Engineer: The target is the GrdX protein from Peptoniphilus, possibly just one domain of it: MKELLLLTNNPRFDNQKFDKVEVKFYNESGYLEMFYKVRDLLHLNYKLLTHPLYGNFRPRDTLFRSFIVEKQDKIDLDSIELIEGAIKRAEHAFNEQSPRHMTESIISDLSEIDMELILPVLNNL

The starting design is a 68-residue minibinder: QFFSFFPFFFPNYELMFLLIRLLKMWYDKGLSPEEAVKRLEEKYPELVEDLTEEEIEEVKKEFKKMVQ

Modelled complex:
Amino acid sequence: MKELLLLTNNPRFDNQKFDKVEVKFYNESGYLEMFYKVRDLLHLNYKLLTHPLYGNFRPRDTLFRSFIVEKQDKIDLDSIELIEGAIKRAEHAFNEQSPRHMTESIISDLSEIDMELILPVLNNL
Amino acid sequence: QFFSFFPFFFPNYELMFLLIRLLKMWYDKGLSPEEAVKRLEEKYPELVEDLTEEEIEEVKKEFKKMVQ
């Protein structure tokens, strides 16, 4: 019984239906909060199917994180290593620079870019 | 395709990647390369200001190469 989840703070995925994947939308969760939520699931034997730092964008410029995870029978240590490295990177970035103020128009563009990055992964499951 | 920037020459390469993706997204929606660049400069002046003139020119160069 394989369970696939999409954990996202991107509203473009809210109310979307994807075959084989359950969408968990977290309204108003921040960039780092999404990493912490995913880390908790990885300790409950989920495996990351997406790189946590996809897109190679600066944390202060991205706002949105979307994770595809798959339930396993045991802890996936590679996923734990990936998320811990990503958290360290993001925490240091936010300690150095405050989040940028963004207009609704900019936020809309960033949410669209995020969806464009994640849809191909969803379509190849 | 990912762009290959040498980080020593372009310390703001992460922001450059974001800007190239914005330009490509607008190009795919029907803007000309020139219209996309103009929109970037008008809509995201704070992001453009974070780049040096050399970095801005490299973003434009890579974008135009990508869509040609």

How does it sit on the target?

Analyst: Every structure and binding outcome here is a computational prediction, not a measurement. The binder's first helix supplies most of the interface. Its Glu14, Leu15 and Phe17 lie along the target loop from Asn56 to Arg58, while Leu18, Arg21, Leu22 and Met25 cover a hydrophobic patch formed by target Phe57, Leu110, Ile113 and Leu117. Around the rim, binder Lys29 pairs with target Glu112, binder Lys43 and Tyr44 engage target Asp109, and binder Leu47 and Asp50 meet target Arg100.

Engineer: The best design so far serves as the parent each time. What happens with Leu18 to Arg and Leu22 to His, both in the first helix?

Analyst: Together they are predicted to destabilize the complex severely. In the parent, Leu18 rests against target Phe57, Asp61 and Leu110, and Leu22 against target Asp109 and Ile113. The new design cannot be placed reliably. Burying polar groups on that patch is probably costly, though the swaps cannot be judged separately.

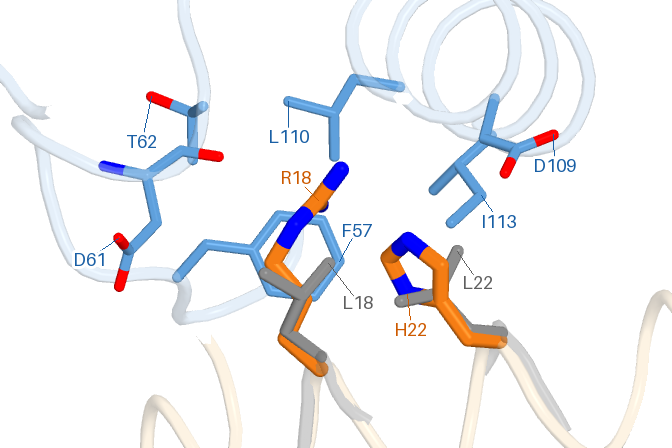
Leu18 to Arg and Leu22 to His are overlaid on the parent's pose near target Phe57, Leu110 and Ile113, with old side chains gray, new ones orange and target residues blue. In every panel, a dashed line is a polar contact in that particular model; a bond that most other predictions lack is treated as absent in the text.

Engineer: What about Lys29 to Arg in the first helix, with Glu46 to Lys in the third?

Analyst: This pair is predicted to destabilize the complex. Arg29 keeps the lysine's salt bridge to target Glu112, and Lys46 only grazes target Arg100, as the glutamate does. A positive charge near that arginine may be unfavorable, but the contacts show no clear cause.

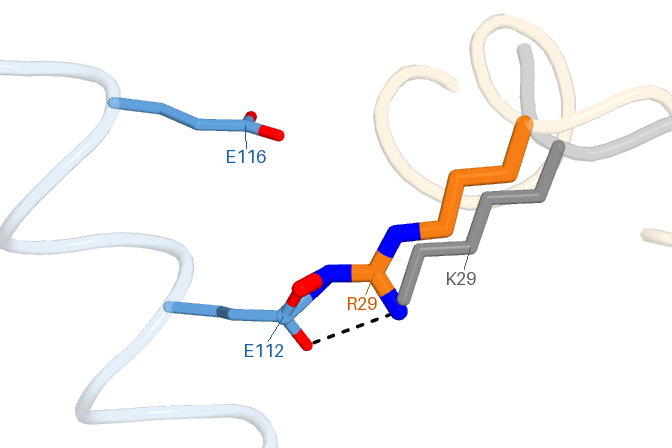
Lys29 to Arg is shown with target Glu112 and Glu116.

Engineer: And Arg21 to Asn with Leu22 to Trp?

Analyst: The prediction is a strongly destabilized complex. The parent's Arg21 stretches across target Phe57, Ile113 and Leu117. Asparagine may be too short to cover them, and tryptophan too bulky for the space Leu22 occupies, but there is no dependable pose to check either idea against.

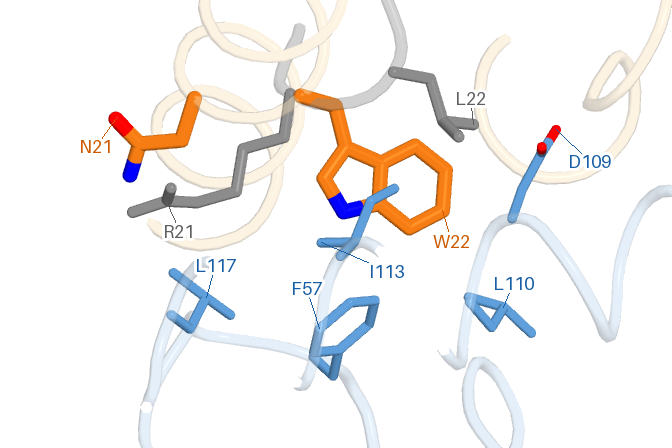
Arg21 to Asn and Leu22 to Trp appear beside target Phe57, Asp109, Ile113 and Leu117.

Engineer: How does Leu22 to Pro fare alone?

Analyst: It is predicted to destabilize the complex greatly. The leucine's contacts with target Asp109 and Ile113 give way to an uncertain placement. Proline lacks the backbone amide hydrogen a helix uses, so it may distort the main binding helix as well as remove hydrophobic surface.

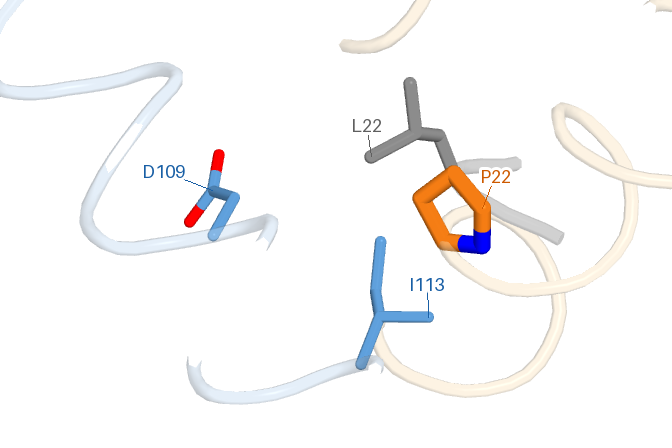
Leu22 to Pro is drawn with target Asp109 and Ile113.

Engineer: And Leu22 to Lys?

Analyst: That swap is also predicted to destabilize the complex sharply, leaving no trustworthy pose. Lysine could in principle pair with target Asp109, and it suits a helix. The result therefore suggests that leucine's nonpolar fit against target Ile113 matters more here than a matching charge.

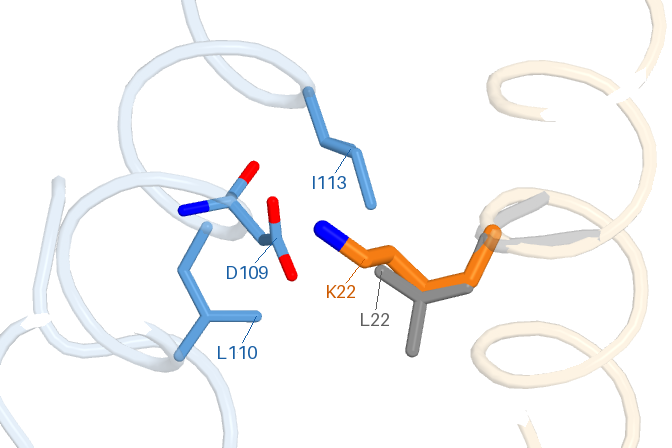
Leu22 to Lys is overlaid on the parent's pose beside target Asp109, Leu110 and Ile113.

Engineer: What does Glu14 to Arg do, early in the first helix?

Analyst: It is predicted to stabilize the complex, and this design becomes the parent. Glu14 lies against target Asn56, Phe57 and Arg58 and forms a salt bridge with target Arg89. Arg14 keeps the loop contacts but loses the bridge. The contacts don't explain the gain, though they suggest that this salt bridge is dispensable.

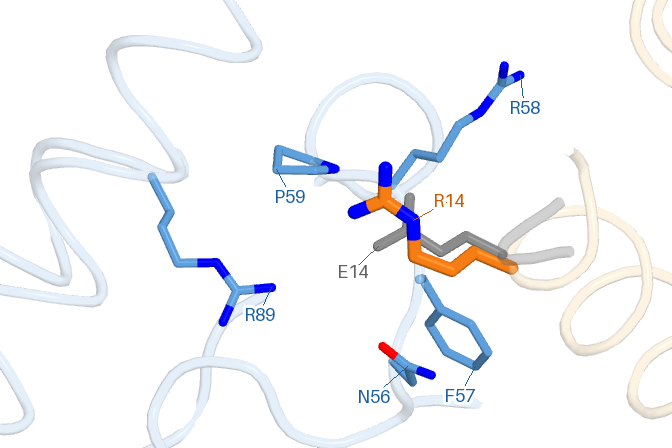
Glu14 to Arg is shown among target Asn56, Phe57, Arg58 and Arg89.

Engineer: From there, what about Arg14 to Tyr with Leu18 to Phe?

Analyst: A large destabilization of the complex is predicted. The parent has Arg14 along the target loop and Leu18 against target Phe57 and Leu110, whereas this design has no reliable placement. Rigid aromatic rings may fit those spaces poorly, and either swap could be responsible.

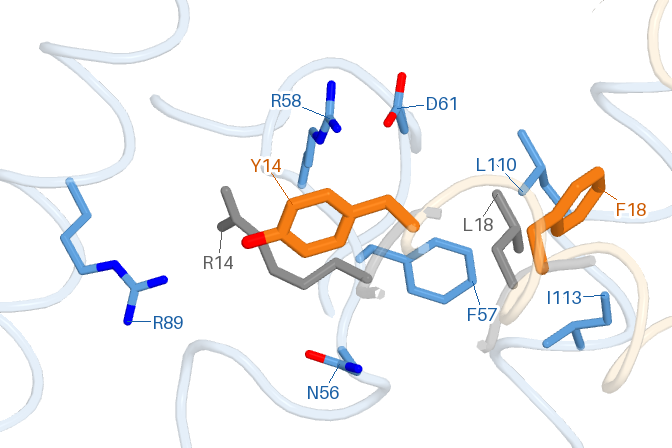
Arg14 to Tyr and Leu18 to Phe appear with target Asn56, Phe57, Arg58 and Leu110.

Engineer: How about Phe3 to Met in the binder's opening loop, plus Glu46 to His?

Analyst: These swaps are predicted to destabilize the complex. Neither residue at position 3 touches the target consistently. His46 sits more closely against target Arg100 than the glutamate does, but binder Asp50 loses a salt bridge that the parent makes with target Arg60. That loss may outweigh the closer contact.

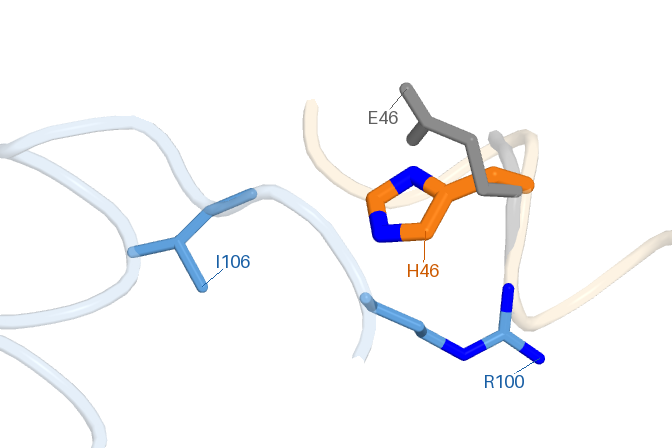
Glu46 to His is drawn beside target Arg100 and Ile106.

Engineer: What comes of Leu18 to Ile with Leu47 to Ile, in the first and third helices?

Analyst: They are predicted to destabilize the complex heavily. The parent's Leu18 meets target Phe57 and Leu110, and its Leu47 meets target Arg100, but the isoleucine design cannot be positioned with confidence. Isoleucine is similarly hydrophobic and branches nearer the backbone, so shape probably matters at one or both sites.

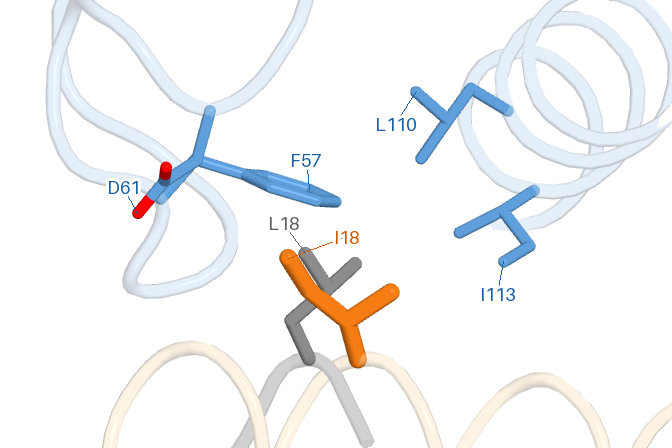
Leu18 to Ile is shown with target Phe57, Asp61, Leu110 and Ile113.

Engineer: And Ile20 to Val in the first helix, with Leu47 to Tyr?

Analyst: This combination is predicted to stabilize the complex, so both swaps join Arg14 in the parent. Position 20 makes no lasting target contact either way. Tyr47 keeps the leucine's contact with target Arg100 and also reaches target Asp61, hydrogen bonding to its backbone. That added reach is a plausible source of the gain, although a contribution from Val20 cannot be excluded.

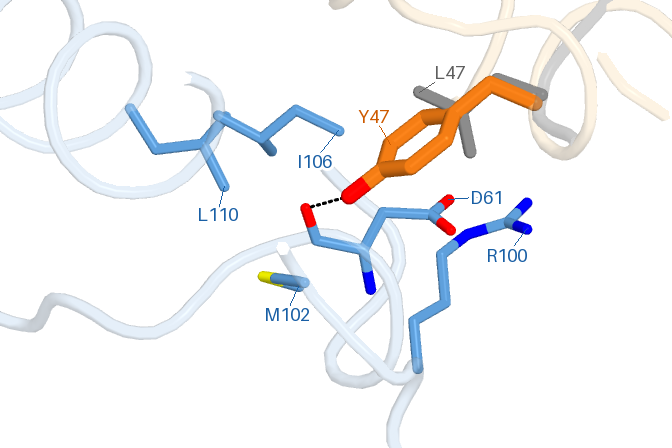
Leu47 to Tyr appears among target Asp61, Arg100, Met102 and Ile106.

Engineer: What about Arg21 to Phe and Lys29 to His?

Analyst: The complex is predicted to be destabilized. Phe21 still touches target Ile113 and Leu117 but lacks the arginine's contact with target Phe57. His29 offers target Glu112 a hydrogen bond in place of a salt bridge. Both the shorter reach and the lost charge pairing could contribute.

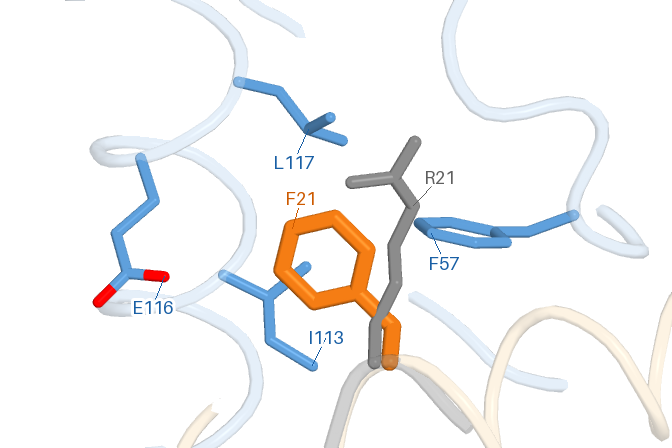
Arg21 to Phe is drawn with target Phe57, Ile113 and Leu117.

Engineer: What does Glu46 to Ala do by itself?

Analyst: Predicted stability is essentially unchanged, and the parent stays. Glu46 only brushes target Arg100 and His101, while Ala46 hydrogen bonds to that arginine through its own backbone. The glutamate side chain seems to add little.

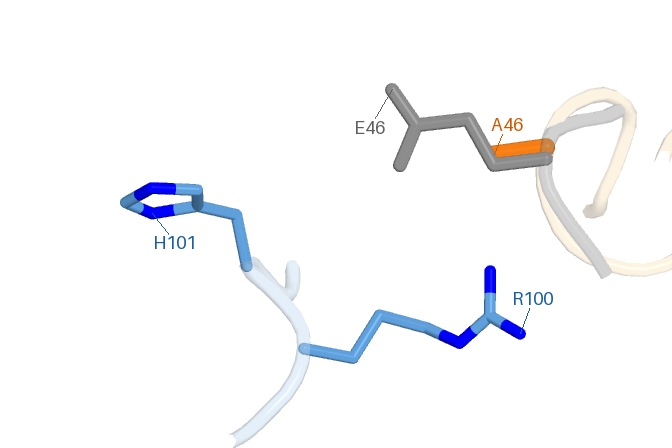
Glu46 to Ala is shown beside target Arg100 and His101.

Engineer: How do Arg14 to Ser and Leu18 to Glu fare?

Analyst: They are predicted to destabilize the complex markedly. Ser14 keeps target Asn56 but gives up Phe57 and Arg58. Glu18 hydrogen bonds to target Asn56 and still touches Phe57, while leaving Asp61 and Leu110. Binder Leu15, Arg21 and Met25 also lose contacts, although binder Glu46 gains a hydrogen bond to target His101. The new polar bonds apparently cannot replace the lost packing.

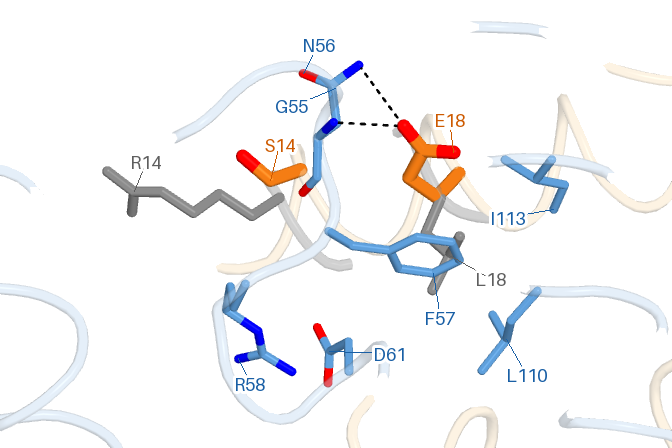
Arg14 to Ser and Leu18 to Glu appear with target Asn56, Phe57, Arg58, Asp61 and Leu110.

Engineer: And Lys43 to Asn in the second helix, with Glu46 to His?

Analyst: The complex is predicted to be about as stable as before, so neither swap is kept. Asn43 loses the lysine's hydrogen bond to target Ser105 and salt bridge to target Asp109. His46 makes backbone-mediated hydrogen bonds with target Arg100 and His101, and binder Trp26 now meets target Asp109. The gains may offset the losses, or Lys43 may matter little.

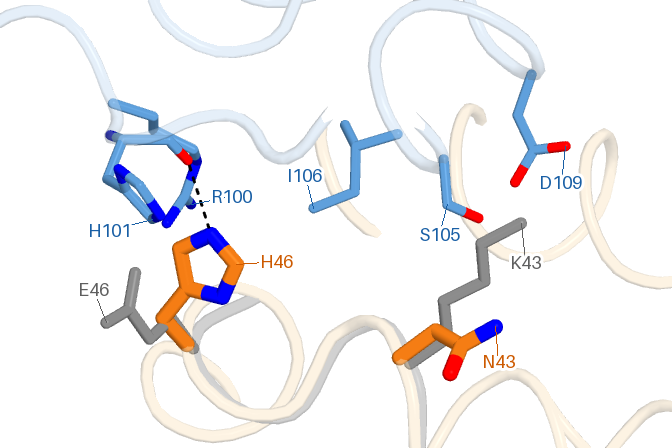
Lys43 to Asn and Glu46 to His are drawn with target Arg100, His101, Ser105 and Asp109.

Engineer: What happens with Leu18 to Ala?

Analyst: That swap is predicted to destabilize the complex. Alanine touches target Phe57 but no longer reaches Asp61 or Leu110. Binder Arg14 and Arg21 both lose target Phe57, and binder Leu22 loses target Asp109, which binder Trp26 picks up. Leu18 appears to help seat its neighbors as well as fill its own space.

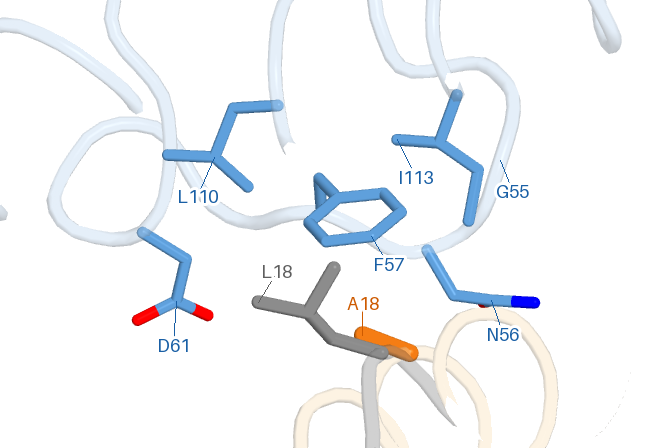
Leu18 to Ala is shown among target Phe57, Asp61 and Leu110.

Engineer: And Leu18 to Tyr?

Analyst: Here the predicted destabilization is large. Tyr18 retains target Phe57 and Leu110 and trades Asp61 for Ile113, while binder Arg14 loses target Phe57 and binder Arg21 loses target Ile113. The ring may push the helix out of its close fit, so excess bulk seems costlier here than the gap alanine leaves.

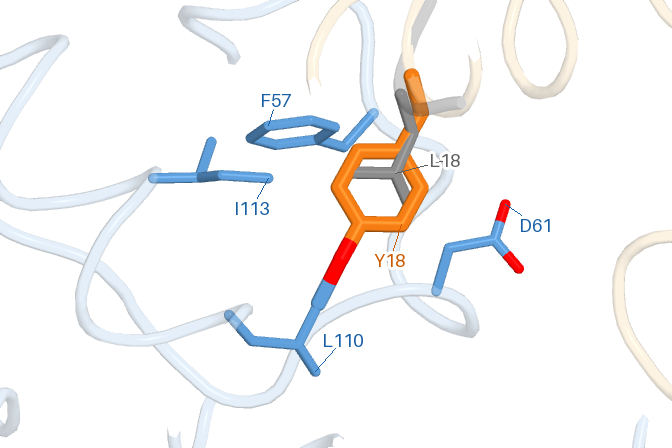
Leu18 to Tyr appears beside target Phe57, Asp61, Leu110 and Ile113.

Engineer: What about Lys43 to Glu with Tyr47 to Trp?

Analyst: The pair is predicted to leave stability about level, and the parent is retained. Glu43 still hydrogen bonds to target Ser105, but puts a like charge beside target Asp109 in place of a salt bridge. Trp47 loses the hydrogen bond to target Asp61, stays against it and Arg100, and adds Met102 and Ile106. Target Asp109 also gains a contact with binder Trp26 and a salt bridge with binder Arg39. These changes may roughly cancel.

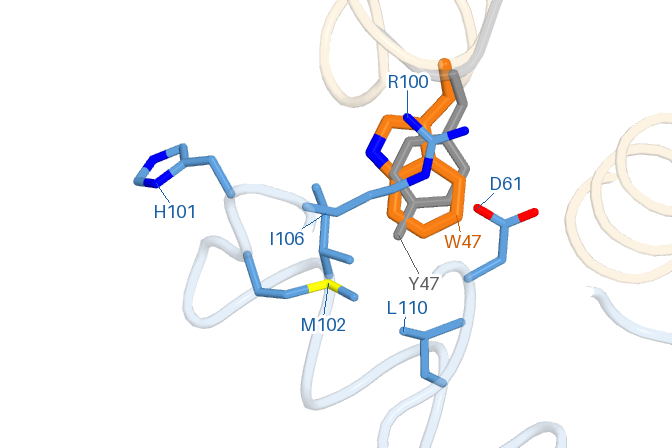
Tyr47 to Trp is drawn with target Asp61, Arg100, Met102 and Ile106.

Engineer: Which design comes out best overall?

Analyst: The one carrying Glu14 to Arg, Ile20 to Val and Leu47 to Tyr. It is predicted to form a far more stable complex than the starting design, with a confidently modelled interface. Its sequence is: QFFSFFPFFFPNYRLMFLLVRLLKMWYDKGLSPEEAVKRLEEKYPEYVEDLTEEEIEEVKKEFKKMVQ

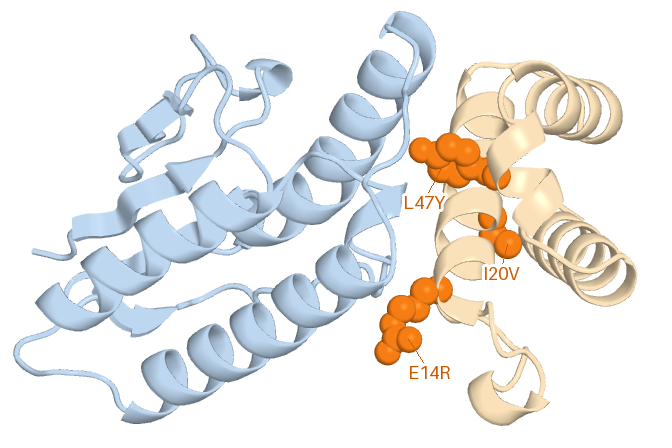
The whole final complex shows the target in pale blue and the binder in pale orange, with the swapped side chains Arg14, Val20 and Tyr47 as orange spheres.

Engineer: So what does this target want from a binder?

Analyst: The predictions favor a helix fitted closely over target Phe57, Leu110 and Ile113, with leucines at binder positions 18 and 22. Long side chains flank them: Arg14 along the target's Asn56 to Arg58 loop, and Arg21 and Met25 across the hydrophobic patch. At binder position 47 they favor a large aromatic residue reaching target Asp61 and Arg100, though that evidence comes from paired swaps.

On the rim, the favored design pairs binder Lys29 with target Glu112, binder Tyr44 with target Asp109, and binder Asp50 with target Arg58, Arg60 and Arg100. Binder positions 43 and 46 look more tolerant, depending on the accompanying swaps. The predictions argue against shrinking, enlarging or charging position 18, against proline or lysine at position 22, and against trading the central hydrophobic fit for extra polar bonds.